# Nanobody contacts with a bacterial BrnT family toxin

Target, BrnT family toxin: MAGELDWEAALVWVDDRFEYNETRMIALAPKTEILYYVAFVDRGDVRRIISLRRANRREVKHYVENL

Starting nanobody (both chains are numbered sequentially): DVQLVESGGGLVQPGGSLRLSCAYSGSIYAILIMDWYRQAPGKERELVAGILPGSANYADSTNYADSVKGRFTISRDSAKNTVYLQMNSLKPEDTAVYYCNALFLLRGGAGSYWGQGTQVTVSS

A model of the two together, with the target as the first chain:
């Protein structure tokens, strides 16, 4: 599922809500007709998805305003 | 080019019903949100109802202002490129211009689009 996200159209930022062992990232990325909220880390050339869910209304508005 | 066209407004008695339509067209890659807003004279524009379209794996997600819950229903017909607002048990305080707003994903980015508005008048 995560491999089908359109990362080229994604809005991405650092998750600074907590002090993590690794730099955690958040993305709002489309797949087909749905915008997804994705938490992930990059380890070298490998992207590890921590969690994935449908974006809520506020997050969709944020995406449109900042894309 | 993207267009939103509202229809279905009119004059109706208290307790009556109306169905508003918002037809959309253009080179749209995805619909992110479709909303109905309203604005009465001398008041701020307020959100009435919204819909986040779903897919085969997700149901549509809807939300409503407290003042219309149980009376209004937002829905969509993707085959007709139309979003509806079914308004039942109408009250004089529902009198307003109703606007359709859409947040679309296009090939060149995302955008927010508004219709022209349609007048709803609830009066004896």
């Amino acid at each position: 599922m995560a491999g089908e996200l359109d990362w080229e159209a994604a809005l991405v930022w650092v998750d600074d809500r907590f002090e993590y062992n690794e730099t955690r990232m958040i993305a709002l990325a489309p797949k087909t007709e749905i915008l997804y909220y994705v938490a992930f880390v990059d380890r070298g050339d490998v992207r590890r998805i921590i969690s994935l869910r449908r974006a809520n209304r506020r997050e969709v508005k944020h995406y449109v305003e900042n894309l | 080019d993207v267009q939103l066209v509202e229809s279905g407004g009119g004059l109706v008695q208290p307790g009556g019903s109306l169905r508003l339509s918002c037809a959309y067209s253009g080179s749209i890659y995805a619909i992110l949100i479709m909303d109905w807003y309203r604005q009465a004279p001398g008041k701020e524009r307020e959100l009435v109802a919204g819909i986040l379209p779903g897919s085969a794996n997700y149901a549509d997600s809807t939300n409503y202002a407290d003042s219309v819950k149980g009376r209004f229903t937002i829905s969509r017909d993707s085959a007709k490129n139309t979003v509806y607002l079914q308004m039942n048990s109408l009250k004089p305080e529902d009198t307003a211009v109703y606007y359709c707003n859409a947040l679309f994903l296009l090939r060149g980015g995302a955008g927010s689009y508004w219709g022209q508005g349609t007048q709803v008048t609830v009066s004896s």

Nothing here is measured in the lab: every structure and outcome is a computed prediction.

## The CDR1 edge and CDR3

On this prediction, I31V in CDR1 would strengthen binding. Both side chains only graze target E33, so the contacts do not explain the gain. This variant becomes the reference.

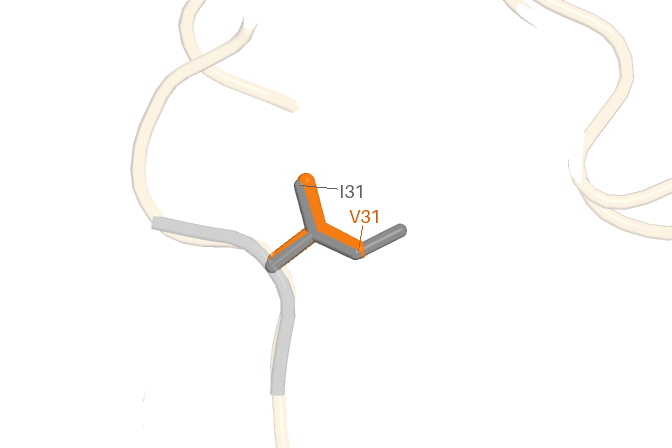
I31V, with no target residue close enough to draw; close-ups show old side chains in gray, new ones in orange and target residues in blue. Dashes in these pictures mark polar contacts in a single prediction; the text follows the consensus of the predictions, so the two can differ.

Checked in silico, G109V in CDR3 looks like a wash. Valine, like glycine, only brushes target L67, so the added bulk finds little to pack against. G109 stays.

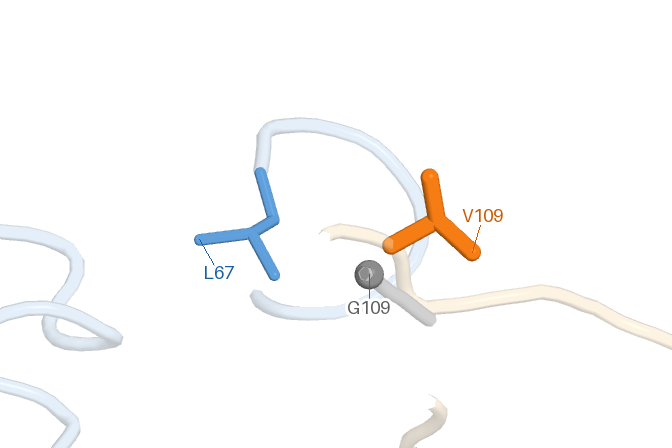
G109V beside target L67.

A110F in CDR3 is predicted to fall far below the reference. Alanine packs against V64 on the target's helix, whereas phenylalanine leaves the complex without a reliable pose. The ring may be too large for this spot.

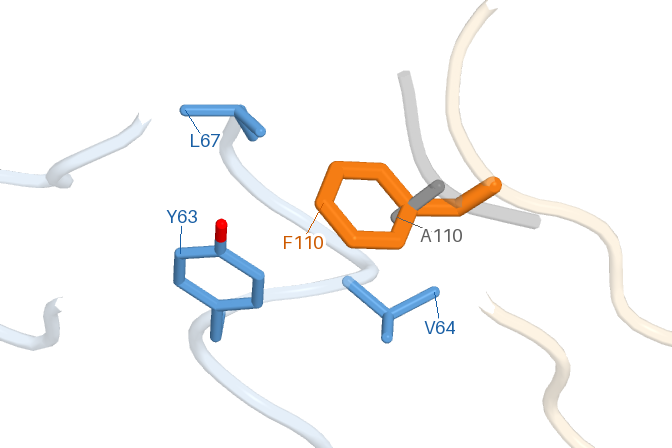
A110F with target Y63, V64 and L67.

A110I would also make binding much weaker, as modelled. Isoleucine reaches target Y63 and L67 as well as V64, and binder Y29 gains a hydrogen bond to target D6. However, binder L32 loses target V60 and binder L105 loses target Y63. Extra bulk probably displaces neighbouring contacts, and A110 is kept.

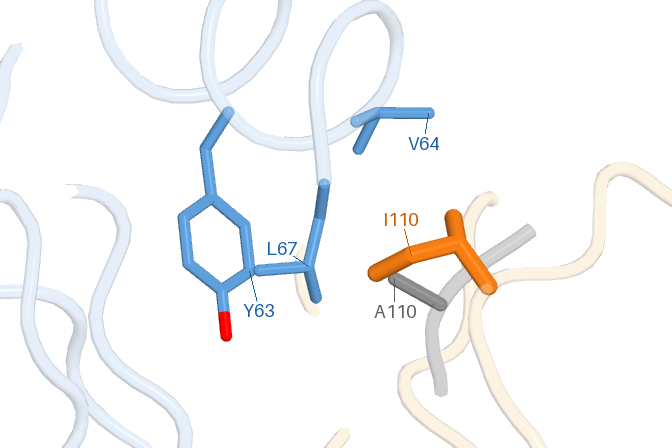
A110I with target Y63, V64 and L67.

## Around the target's strands and loops

Y58S in CDR2 looks neutral in silico. Tyrosine packs on target Y36 and R54, while serine hydrogen-bonds to R54. Elsewhere, target Y63 trades binder L32 for A110, and binder L52 loses target N56. The changes apparently balance, and Y58 stays.

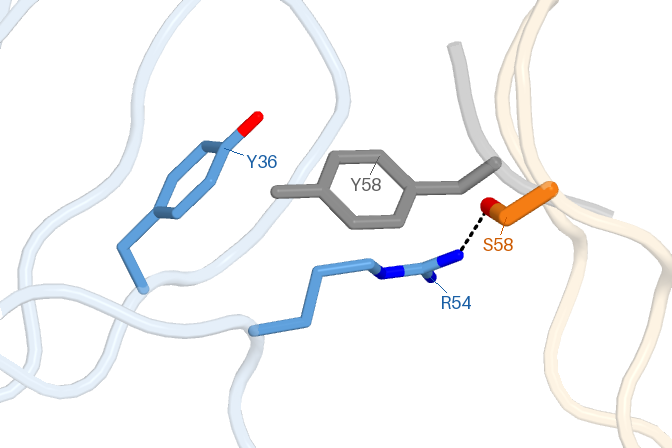
Y58S with target Y36 and R54.

L105F in CDR3 underperforms the reference in the prediction. Both residues pack on target P30 and Y63, so the ring adds no partner. Binder Y37 gains a hydrogen bond to target K61, while binder L52 loses target N56. Leucine may simply fit better, and it is retained.

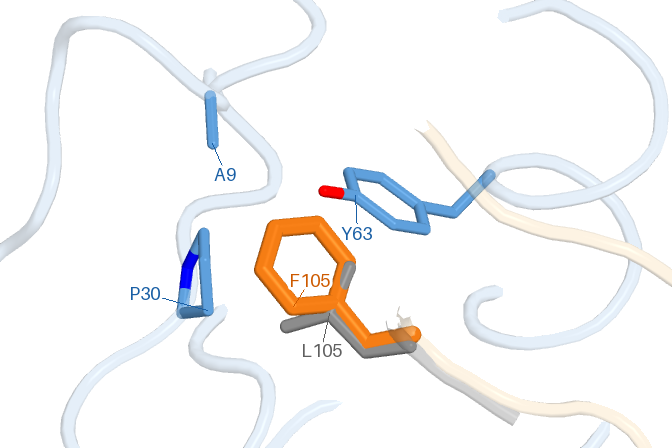
L105F with target A9, P30 and Y63.

G54E in CDR2 is expected to weaken binding. Glycine lies at the fringe of target I34 and R54, whereas glutamate packs and forms a salt bridge with that arginine. Binder N63 also gains packing on target R57. But binder A59 loses its backbone hydrogen bond to target R54, and binder L52 and Y58 lose target N56 and Y36, respectively. The charge pair seems to come at the expense of the loop's fit.

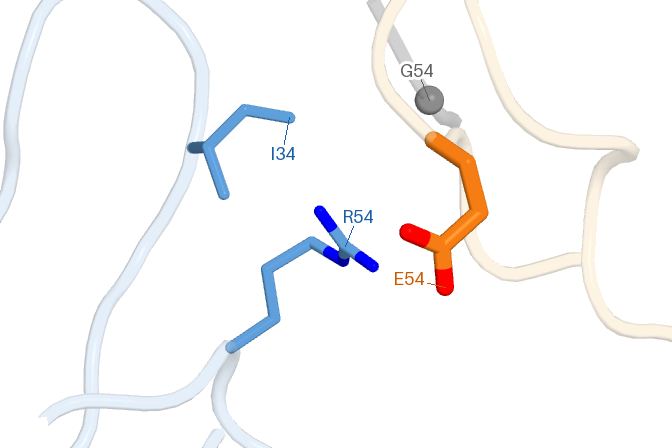
Binder G54E with target I34 and R54.

Computationally, binder G54R looks like a major downgrade. The new arginine packs against target R54, bringing like charges together. As with glutamate, the binder's N63 contact appears and its A59 hydrogen bond and Y58 packing on target Y36 vanish; binder S55 also loses target I34. Since either charge hurts, the loop probably needs glycine's small size or flexibility, with repulsion adding to the cost here. G54 stays.

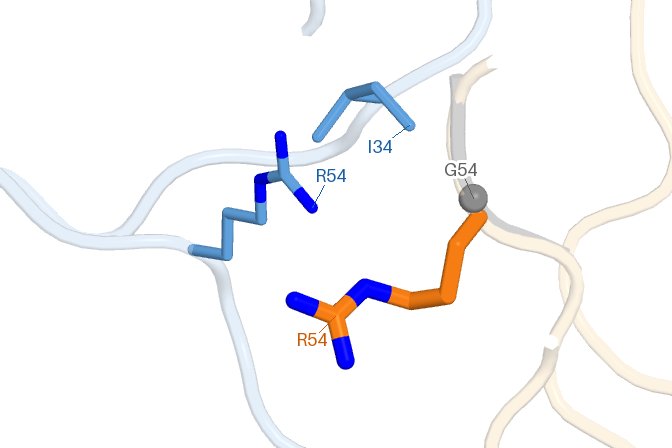
Binder G54R with target I34 and R54.

Y58D is predicted to match the reference. Aspartate gives up the packing on target Y36 and R54 and only skims the arginine, forming no salt bridge. Together with the serine variant, this suggests the ring is dispensable, though neither swap displaces Y58.

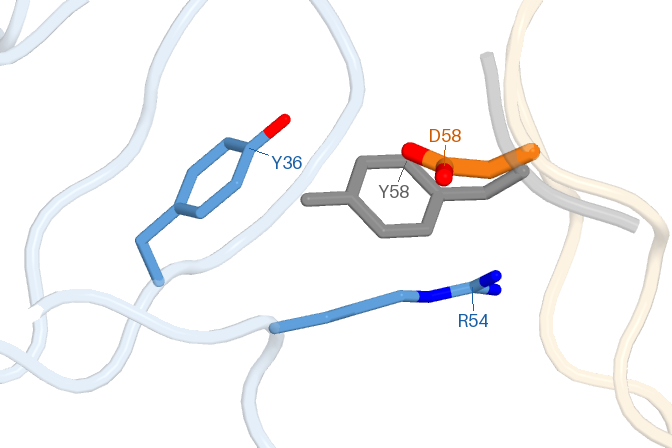
Y58D with target Y36 and R54.

As modelled, S55N in CDR2 would tighten binding. Asparagine keeps serine's packing on target I34 and adds hydrogen bonds to target T32 and Y36, although binder L52 loses target N56. The longer side chain, with an amide that both donates and accepts hydrogen bonds, plausibly reaches partners that serine cannot. This is the new reference.

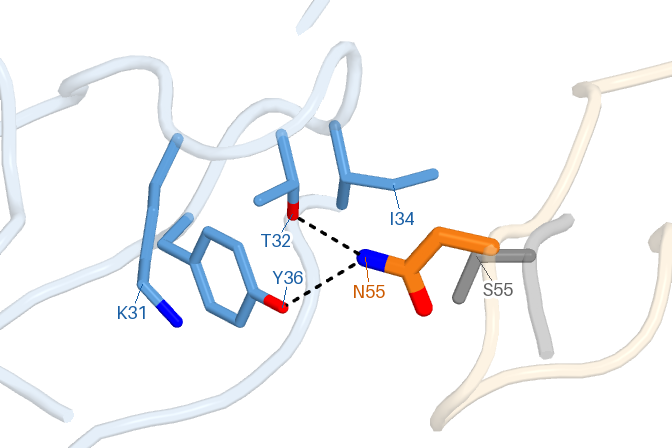
S55N with target K31, T32, I34 and Y36.

## The helix face and its neighbouring loops

M34V in CDR1 with L103D in CDR3 comes out level in silico. Binder position 34 has no consistent target contact either way. L103 packs on target K61 and V64; aspartate keeps V64 and forms a salt bridge with K61, as binder D35 now does too. The pair brings no net gain and is dropped, with the separate effects unresolved.

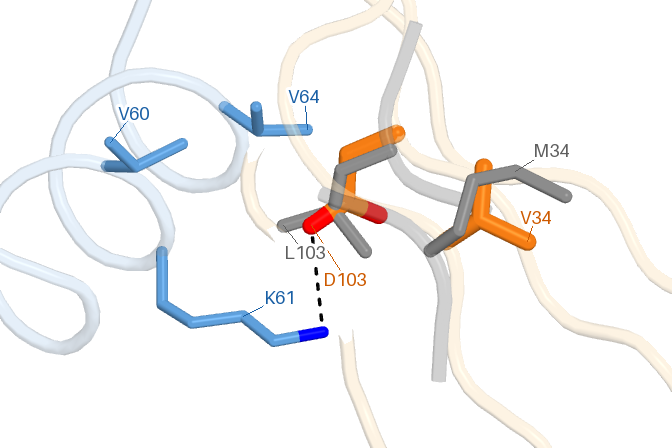
L103D and M34V, with target V60, K61 and V64.

P53R with N55T, both in CDR2, ranks far behind the reference in the prediction. Arginine keeps proline's backbone hydrogen bond to target R54 and adds a salt bridge and a hydrogen bond with target E33. Threonine still packs on target I34 but loses the hydrogen bonds to T32 and Y36.

Binder Y29 gains target T32 and binder L52 regains target N56, but L52 loses a backbone hydrogen bond to target R54. Binder L32 and Y58 also lose target Y63 and Y36, respectively. Lost hydrogen bonds and lost proline rigidity could both matter, and this variant cannot separate them. Neither swap is kept.

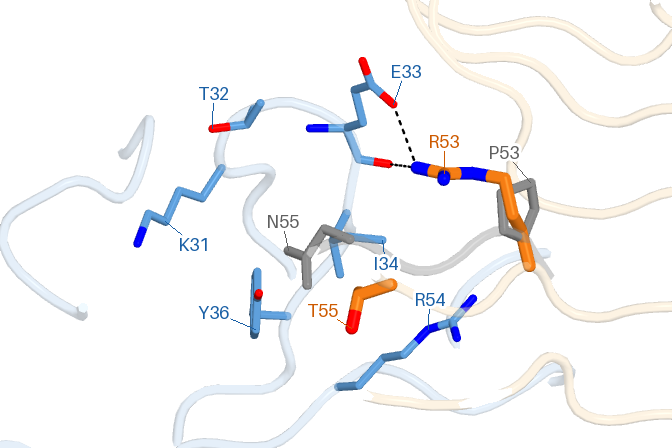
N55T and P53R, with target K31, T32, E33, I34, Y36 and R54.

On this prediction, D35T in CDR1 would weaken binding sharply. Aspartate forms a salt bridge with R57 on the target's helix. Neutral threonine cannot, and the complex no longer settles into a dependable pose. The charge pair is probably an anchor, and D35 stays.

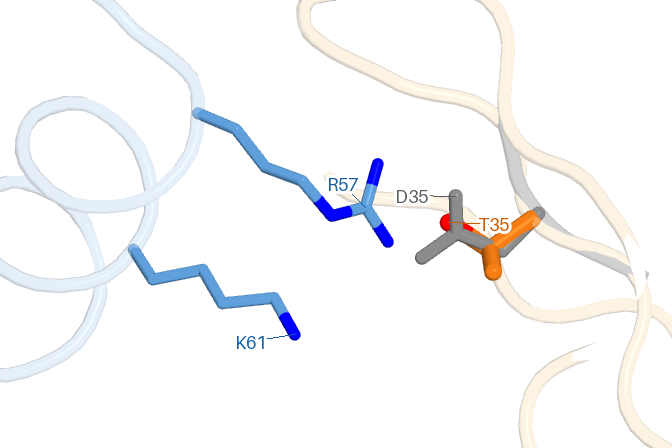
D35T laid onto the reference pose, with target R57 and K61.

L103A looks like an even trade in silico. Alanine gives up the packing on target K61 and V64, only grazing the latter. Binder D35 gains a salt bridge to K61 and binder A110 packs on target Y63, while binder L52 loses its backbone hydrogen bond to target R54. Neighbours may compensate for the smaller side chain, but L103 remains.

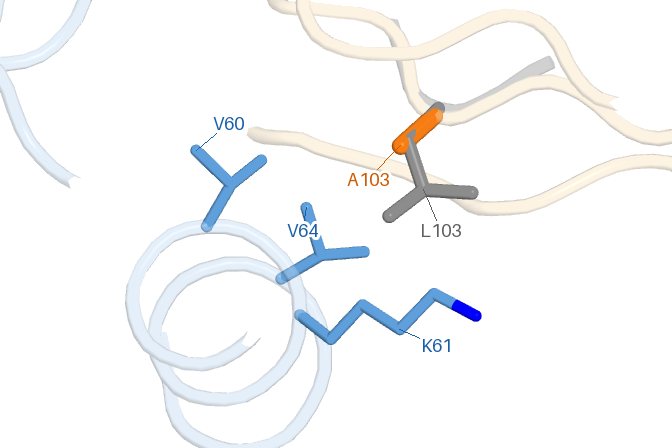
L103A with target V60, K61 and V64.

L105F, now alongside N55, is again predicted to trail the reference. It still packs on target P30 and Y63, but this time binder L32 loses Y63. A different neighbouring contact goes in each background, suggesting that the ring disturbs the fit. L105 stays.

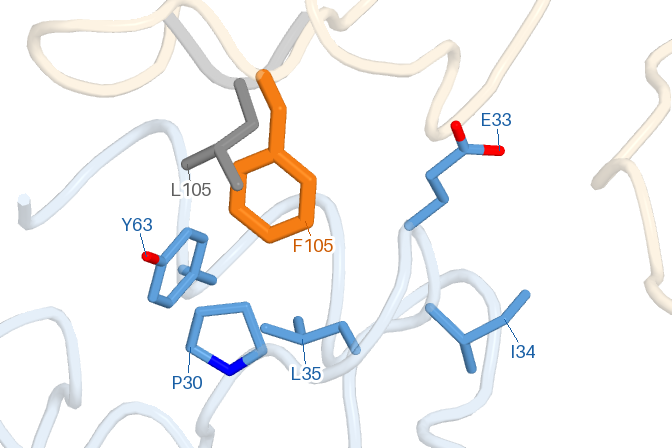
L105F with target P30, E33, I34, L35 and Y63.

## CDR1 and CDR2 near target T32 and E33

Y29S in CDR1 with A56D in CDR2 is expected to strengthen binding. Binder position 29 only brushes target E33 before and after, and binder position 56 has no lasting target contact. The contacts do not explain the gain, and neither swap can be credited alone. Both enter the reference.

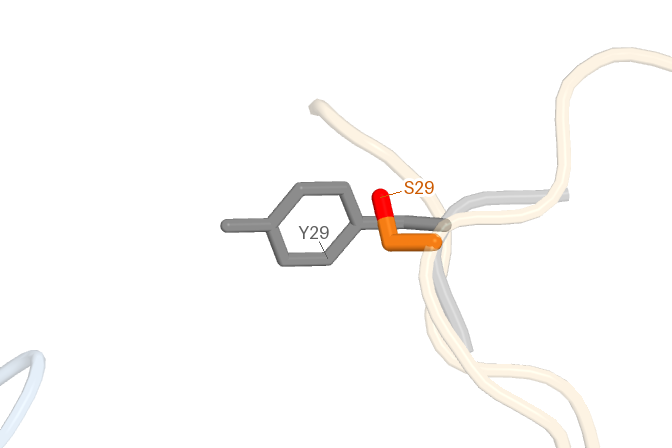
Y29S, with no target residue close enough to draw.

N55T on its own looks like a downgrade in silico. In this reference, asparagine hydrogen-bonds to target Y36 and to both the side chain and backbone of target T32. Threonine keeps only the packing on target I34, and binder Y58 loses its own contact with I34. This supports a role for the amide and suggests N55T contributed to the loss alongside P53R. N55 stays.

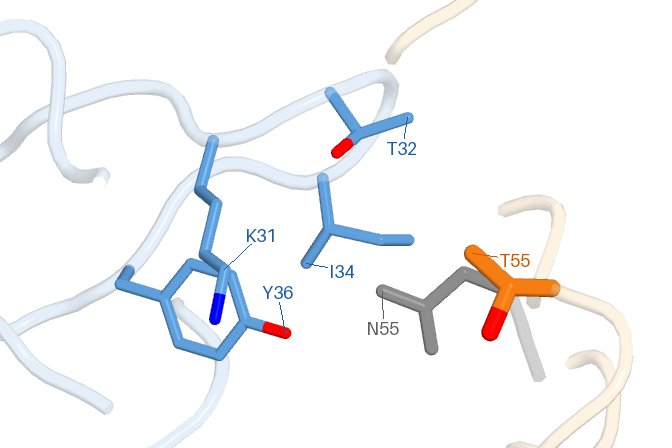
N55T with target K31, T32, I34 and Y36.

## What this target wants from a binder

The best design overall carries Y29S, I31V, S55N and A56D. It has a confidently modelled interface and is predicted to bind far better than the starting nanobody.

Final sequence: DVQLVESGGGLVQPGGSLRLSCAYSGSISAVLIMDWYRQAPGKERELVAGILPGNDNYADSTNYADSVKGRFTISRDSAKNTVYLQMNSLKPEDTAVYYCNALFLLRGGAGSYWGQGTQVTVSS

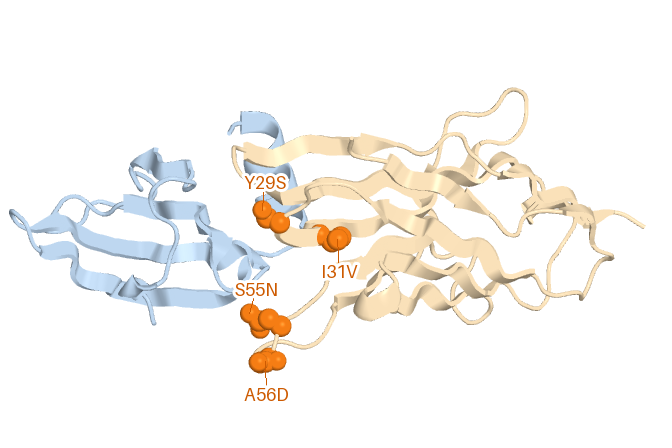
The final complex, with the target in pale blue, the binder in pale orange and side chains that differ from the start as orange spheres.

On the target's helix, the predictions favor an acidic residue at binder position 35, paired with target R57, and modestly sized hydrophobic residues nearby. Binder L32 covers target V60 and Y63, and binder I33 covers R57, V60 and K61, though neither is varied here. Leucine is preferred at binder 105, against target P30 and Y63, and alanine at binder 110, against Y63 and V64.

In CDR2, they favor asparagine at 55, bonding to target T32 and Y36, and glycine at 54, with the backbone hydrogen bonds from binder P53 and A59 to target R54 intact. Binder positions 58, 103 and 109 tolerate the swaps tried. V31 and the S29 and D56 pair are favored for reasons the contacts do not reveal.

The predictions argue against removing the charge at binder 35, adding bulk at 105 or 110, placing a long charged side chain at 54, or replacing the amide at 55. Even a new salt bridge can accompany a predicted loss when the surrounding packing and hydrogen bonds give way.